# Substitutions in a minibinder against an adenine-specific DNA methyltransferase

The target was the site-specific DNA-methyltransferase (adenine-specific) of Methanococcus maripaludis.

Target sequence: MHRKAKPFLKWAGGKRRLLTQFEDHYPEGLKNGKIKKYVEPFLGGGAVYLGLQSKYKFKKVVLNDINHELMLSYKTVQNNIDELISILKPIEENFNKMNFESQKMQYYKIRNEYNIEKSNIDKNKSENIIENVARFIFLNKTCFNGLYRLNKKGMFNVPFGRYLRPRIFDEPTLRGVNKALKGVKLLCDDYKGVEKHISIDKETFVYIDPPYRPLPETVSFTSYSKEDFLEKDQVDLSNWFKYLDKKGAYLMLSNSDPTNTNPKDRFFEDHYGGFNIDKVCAGRIINSRVNGRRKITELVIKNYPK

Starting binder sequence: DFEEFLRKLRKNRRAAESLLEFLEYLDDDGEDVISETIFVGEDNDDDDDEGFHVEMKVKELMKKVRELLAQ

Predicted starting complex, target first:
Amino acid sequence: MHRKAKPFLKWAGGKRRLLTQFEDHYPEGLKNGKIKKYVEPFLGGGAVYLGLQSKYKFKKVVLNDINHELMLSYKTVQNNIDELISILKPIEENFNKMNFESQKMQYYKIRNEYNIEKSNIDKNKSENIIENVARFIFLNKTCFNGLYRLNKKGMFNVPFGRYLRPRIFDEPTLRGVNKALKGVKLLCDDYKGVEKHISIDKETFVYIDPPYRPLPETVSFTSYSKEDFLEKDQVDLSNWFKYLDKKGAYLMLSNSDPTNTNPKDRFFEDHYGGFNIDKVCAGRIINSRVNGRRKITELVIKNYPK
Amino acid sequence: DFEEFLRKLRKNRRAAESLLEFLEYLDDDGEDVISETIFVGEDNDDDDDEGFHVEMKVKELMKKVRELLAQ
């Protein structure tokens, strides 16, 4: 292989570098065509779907994420690719002509404009959705670490990334994603909301990539944190997994491996007992003072044999 | 390891400054621990950059980055 459709955004929990390891974990029904439907309830950066669609055909695809700004970007790439690119080109050309200090000023100017228009979009008063998706992409590529983080007022506040030669977009990448999204149902709902739009059954493969379970954690007290995925939500998700299993779907779920830091943590064995719990290598451990080099593992939980 | 992370960060002052600004933001928000994959490369469009998964106290990392930038 040489060319796959690939993510156009940097996004937390991206799986692009895990795709090779994931090949050994996908259900046989993908190869023999028995699986005809694909559902991804926590889309994020979309690496898994984009990789799968280049190799396998599905009759129906539902992709969902609760993040409204993320899903506006996917919908804009799906439906308005030429206008989006026409806006992105001069943003990149002008930015690349600037010296560092001007780039820094431009970053914060665009961040402010993004937040103003985000407020209008949230109030259903925006006439500039495609333009603000272009700002979203610019910020994603030029902010620190490609993070998407809002303060308590709902405003994007990640600082300038200070990259030497920033790239804002890649037209072939955007057009590749546009092709991959043809005929795809894009939702912005709670993860269970996918069931409103597709019958999840024995011809369905569901890849579930939730916000990872944190290390020992106190309950969040922020009233603005509807997006927090707490221990209770991890339990609720495990119950949904079991429910989908009873419907006959093929399920693959990613999550953090708590044994990276606490070998006695049995959360996943307790809630996913009876299913196949495997590990994949996700990277290197960088900690201030832990014995030598240790690899970080992530869990892959499946309801089918491998 | 952590020393390799610091060594690479020392070679890229822009990455160190951006990291410090983010850490100061986390500290202002009252966050005690950072758990993030941090990229120390010069370019923003390297999809093959694995980064460094850093998990430690925010104030501890701030101190180390400030010391690094003071050199």

Every structure and effect described here was predicted by computer, and none was measured.

## The binder's acidic loop

The first mutant carried N44Q. Binder Asn44 had hydrogen-bonded to the backbone of target Lys141 and Arg167 and lain against Tyr163, Pro166 and Arg167. The substitution was predicted to make the binder less potent, so the starting design remained the template, the best design so far. Gln44 kept both bonds and added a backbone bond to target Lys10, but no longer packed against Arg167, and two hydrogen bonds elsewhere disappeared. The extra methylene probably fitted this site less well.

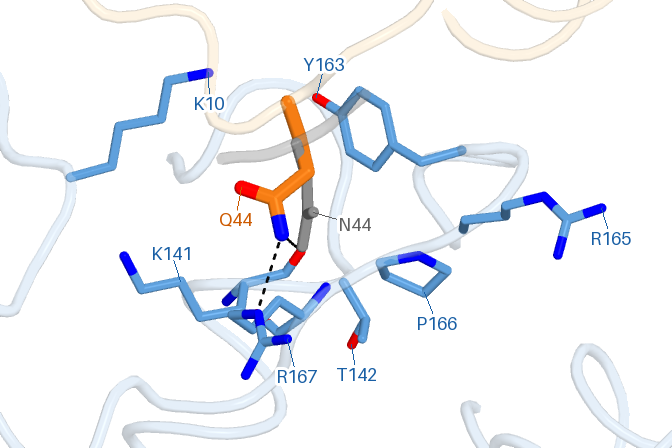
N44Q is shown near target Lys10, Lys141, Tyr163, Pro166 and Arg167, with the old side chain gray, the new one orange and target residues blue. Throughout, dashed lines are the polar contacts of just the one model drawn; the description keeps to bonds found in a majority of the models.

E42D shortened binder Glu42, which had rested on target Leu164 and shared a main-chain hydrogen bond with it. Taken on its own, the substitution appeared binding-neutral in the prediction, and it was not kept. Asp42 only grazed target Tyr163, while binder Arg14 switched its hydrogen bond from the backbone of Tyr163 to that of Arg162. The Leu164 contact therefore seemed dispensable.

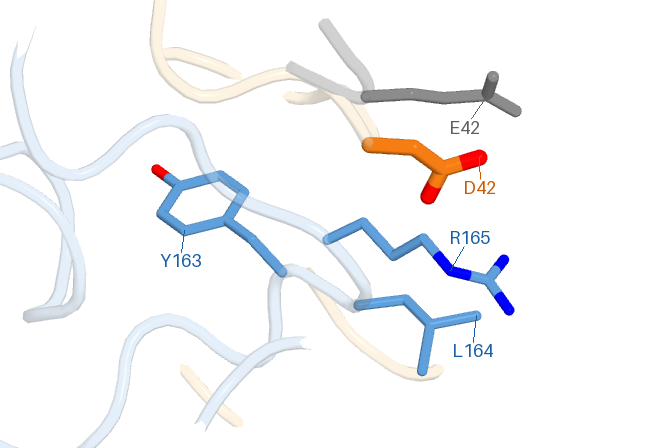
E42D is shown beside target Tyr163, Leu164 and Arg165.

## The binder's helices

F2N/E17D altered both helices. Binder Phe2 had lain against target Ile286, Asn287 and Ser288, and binder Glu17 had formed a salt bridge with target Arg162. With the pair in place, predicted binding fell. Asp17 preserved the bridge, whereas Asn2 hardly reached Ile286 and Asn287. Losing the aromatic ring was a plausible cause, but neither substitution was tested alone.

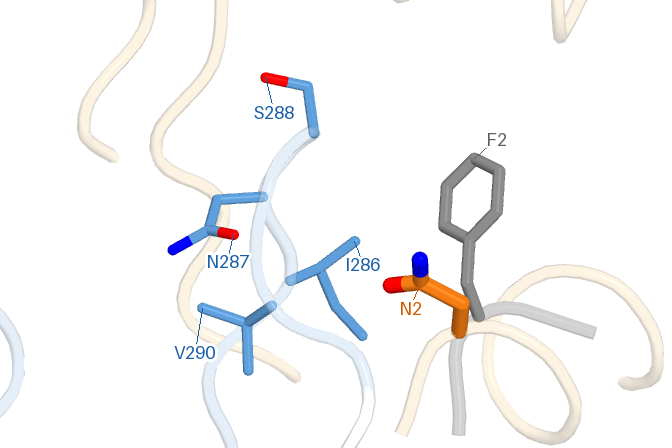
F2N is shown with target Ile286, Asn287, Ser288 and Val290.

D29S replaced an aspartate in the binder's second helix that had only brushed target Arg149. The mutant was expected to bind about as tightly as the template, which stayed unchanged. Ser29 made no lasting contact with the target, and there had apparently been little to lose.

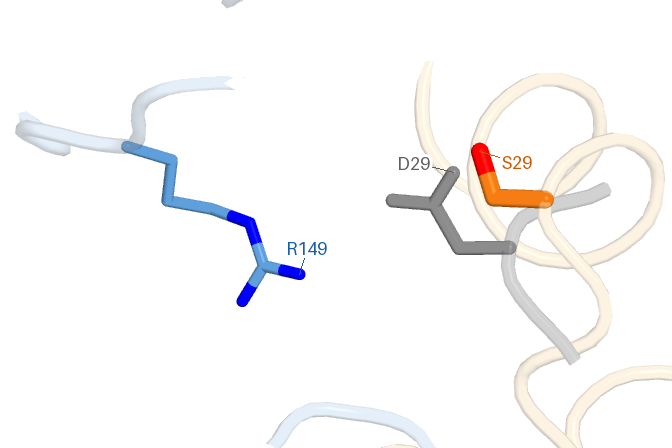
D29S is shown near target Arg149.

R14T, in the same helix, removed an arginine that had packed against target Phe100 and Arg162 and hydrogen-bonded to the backbone of Tyr163. It rendered the modelled binder less potent. Of those partners, Thr14 touched only Arg162. A short, branched side chain probably could not span this surface, and threonine also tends to suit helices poorly.

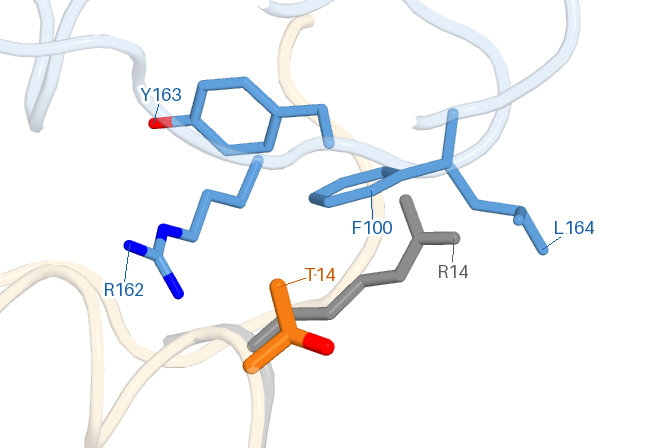
R14T is shown with target Phe100, Arg162, Tyr163 and Leu164.

L19Q put an amide where binder Leu19 had met target Phe144. By itself, it appeared to disfavor binding in the model. Gln19 still lay against the ring, but a polar group was presumably a poorer partner for it than leucine's hydrocarbon. A contact can persist while its chemistry worsens.

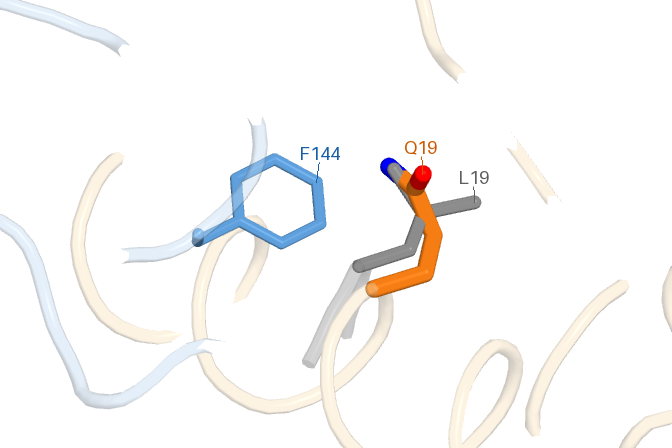
L19Q is shown beside target Phe144.

R14D reversed the charge of the binder arginine that had reached target Phe100, Arg162 and Tyr163. With aspartate there, computed binding dropped. Asp14 gained a salt bridge to Arg162 but, like threonine, lost the other two partners. Reach seemed to matter more here than complementing the target's positive charge.

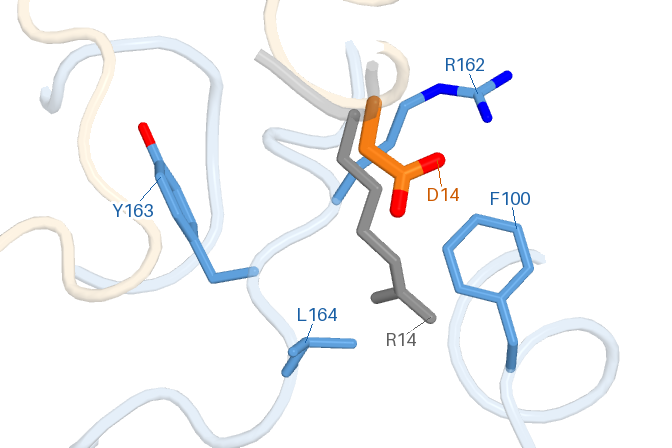
R14D is shown among target Phe100, Arg162, Tyr163 and Leu164.

E17H exchanged the binder glutamate that had both leaned on target Arg162 and paired with its charge. This mutant was expected to hold the target about as tightly as the template, and was set aside. His17 kept the packing without the salt bridge. The bridge may have been redundant because binder Glu21 also paired with Arg162.

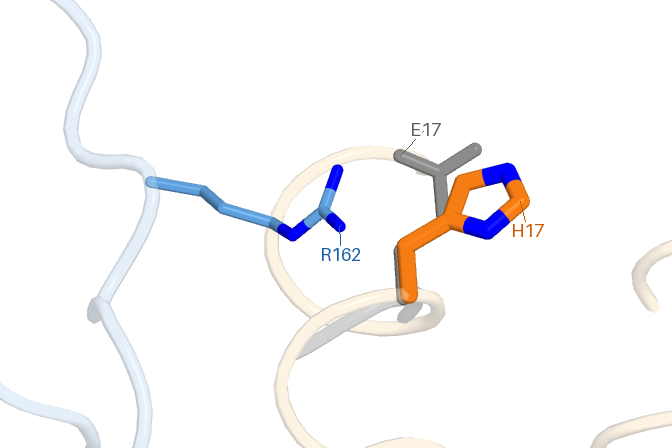
E17H is shown next to target Arg162.

## Where the loop and second helix met the target

F39M/E42A changed two binder loop residues. Phe39 had packed against target Lys10 and Asn145, bonding to the latter through its backbone, and Glu42 had held target Leu164. Together the substitutions made the binder less potent in the prediction. Met39 retained only the backbone bond, Ala42 had no stable partner, and binder Asn44 lost its contact with target Pro166 and its bond to Arg167. The loop may have loosened, though the effect could not be assigned to either substitution.

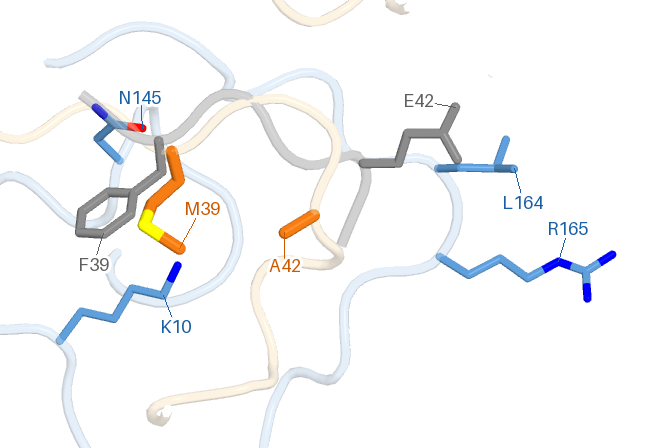
F39M/E42A is shown with target Lys10, Asn145, Leu164 and Arg165.

Y25E replaced a tyrosine in the binder's second helix that had rested on target Arg149 and Asn157 and hydrogen-bonded to Asn157. Taken alone, it was predicted to favor binding, and the mutant became the template. Glu25 itself scarcely touched either residue, but binder Leu26 and Asp29 now met Arg149, and Asp29 took over the bond to Asn157. Removing the bulky ring may have let these neighbors approach, and a negative charge near Arg149 may also have helped.

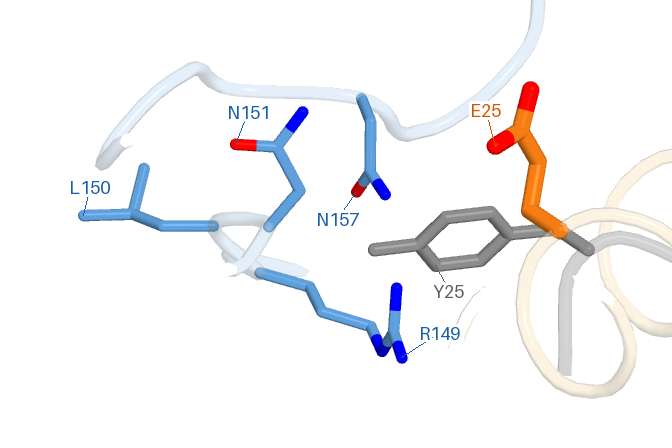
Y25E is shown near target Arg149, Leu150, Asn151 and Asn157.

R14A/N44D was made on this new template, where binder Arg14 had touched target Phe100, Arg162 and Leu164, and binder Asn44 had bonded to the backbone of target Lys141 and Arg167. With both in place, predicted binding fell sharply. Ala14 reached only Arg162, and Asp44 lost both bonds, touching only target Lys10. Unlike asparagine, aspartate has no side-chain NH2 to donate to backbone carbonyls, which could explain that loss. How much each substitution cost remained unresolved.

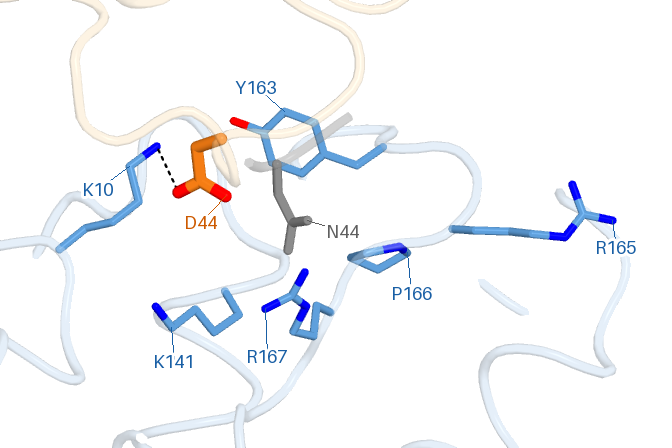
N44D is shown with target Lys10, Lys141, Tyr163, Pro166 and Arg167.

S18N enlarged binder Ser18, which had nestled among target Phe144, Gly161 and Arg162 and hydrogen-bonded to the backbone of Phe160. The mutant was expected to bind far more weakly than the template. It could not be placed reliably on the target, so no new contacts could be read. Serine's close surroundings suggested that there was no room for a larger side chain at this point on the helix.

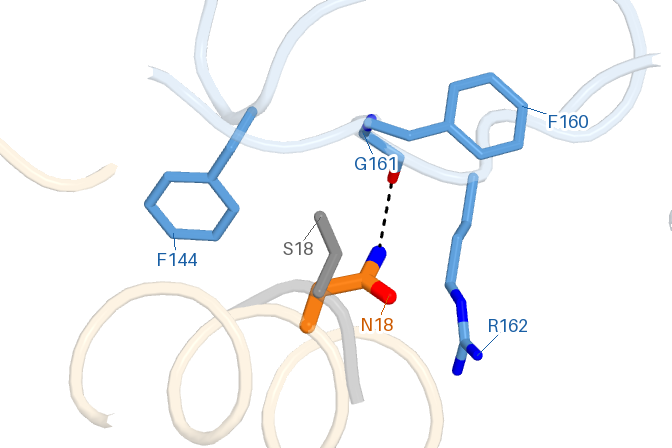
S18N is shown among target Phe144, Phe160, Gly161 and Arg162.

## Along the loop from position 39 to 47

G41T/D43T introduced two threonines. Binder Gly41 had only skimmed target Tyr163, and binder Asp43 had been just as lightly engaged with target Tyr163 and Arg165. The pair rendered the binder more potent in the model and joined Y25E in the template. Both threonines stayed at the fringe of Tyr163, with Thr43 also grazing target Leu164, while binder Asp29 stopped packing against target Arg149. These contacts did not explain the gain, and neither substitution could be credited separately.

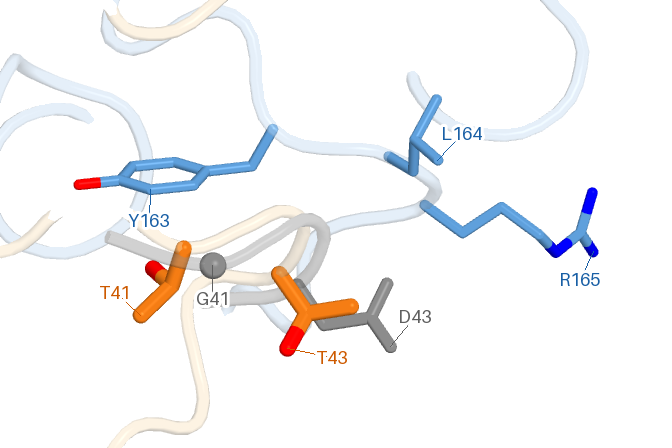
G41T/D43T is shown beside target Tyr163, Leu164 and Arg165.

F39R changed binder Phe39, which in this template had lain against target Asn145 and bonded to it through the main chain. On its own, the substitution appeared to favor modelled binding, and it was carried forward. Arg39 kept only the main-chain bond, while binder Asn44 gained a backbone bond to target Lys10. The ring was evidently unnecessary here, and arginine may have helped indirectly by settling the acidic loop.

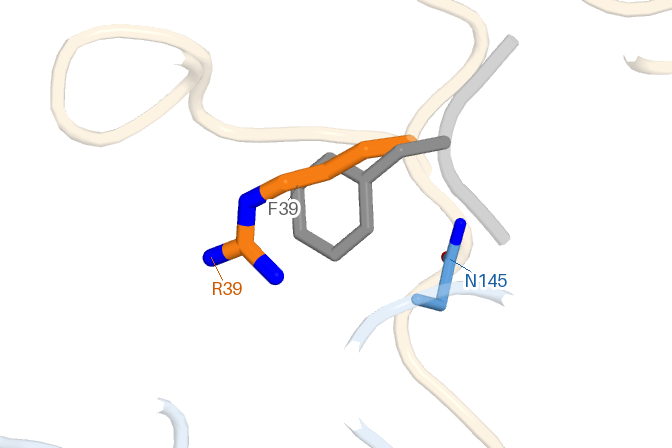
F39R is shown next to target Asn145.

N44Q was then tried in the remodelled loop, where binder Asn44 had bonded to target Lys10, Lys141 and Arg167 and rested on Tyr163 and Pro166. With glutamine in place, predicted binding declined. Gln44 kept all those contacts and added packing against Lys141, but binder Asp46 lost its salt bridge to target Lys10. As in the first mutant, accommodating the longer amide seemed to cost contacts elsewhere.

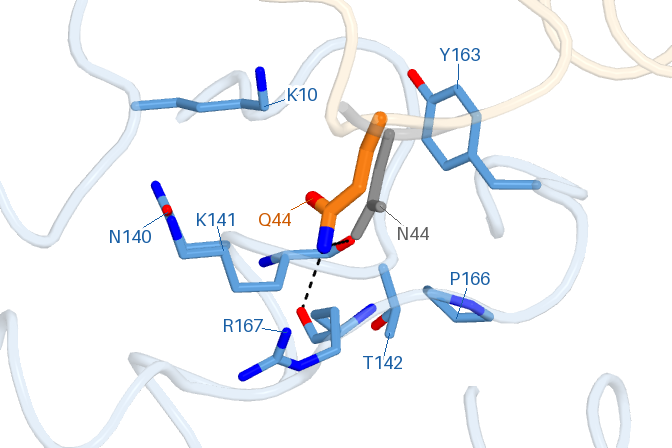
N44Q is shown with target Lys10, Lys141, Tyr163, Pro166 and Arg167.

D47E lengthened binder Asp47, which had formed a salt bridge with target Arg16 and a backbone hydrogen bond to target Arg17. The mutant was expected to bind about as tightly as the template and was not adopted. Glu47 kept both interactions and added a bridge to target Lys6. Salt bridges on flexible loops often contribute little because water competes for the charges, which may have been the case here.

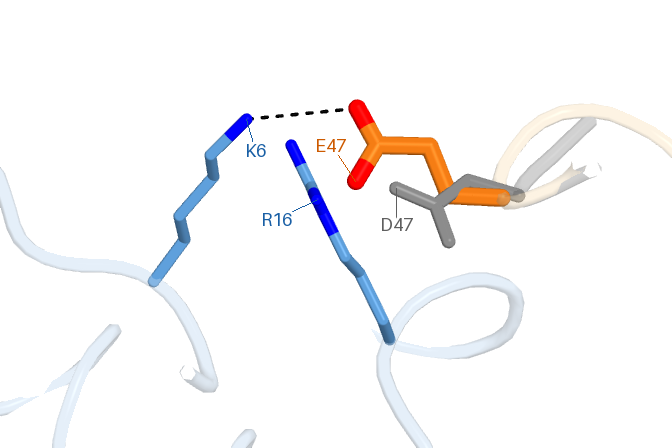
D47E is shown near target Lys6 and Arg16.

## The interface as a whole

The best design combined Y25E/F39R/G41T/D43T. It was predicted to bind far better than the starting design, and its interface was modelled with confidence.

Final binder sequence: DFEEFLRKLRKNRRAAESLLEFLEELDDDGEDVISETIRVTETNDDDDDEGFHVEMKVKELMKKVRELLAQ

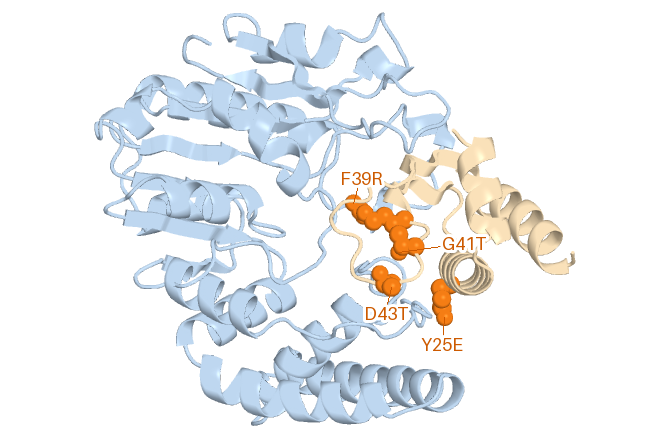
The final complex is shown with the target pale blue, the binder pale orange and the side chains that differ from the start as orange spheres.

The predictions favored a binder anchored by its second helix and its acidic loop. On the helix, they preferred a long arginine at 14 reaching target Phe100, a small serine at 18 against the target backbone, and a hydrophobic leucine at 19 on target Phe144. Glutamate was preferred to tyrosine at 25. Binder Glu21 and Phe22 also made broad contacts but were never varied.

In the binder's loop, the predictions favored asparagine at 44 for bonding to the target backbone, arginine at 39, and threonines at 41 and 43 as a pair. Acidic residues at 46, 47 and 50 faced target Lys10, Arg16 and Arg17, although an extra salt bridge brought no clear benefit. The changes to avoid, by these predictions, were shortening binder residue 14, enlarging 18, making 19 polar and lengthening 44, along with the pairs F2N/E17D, F39M/E42A and especially R14A/N44D.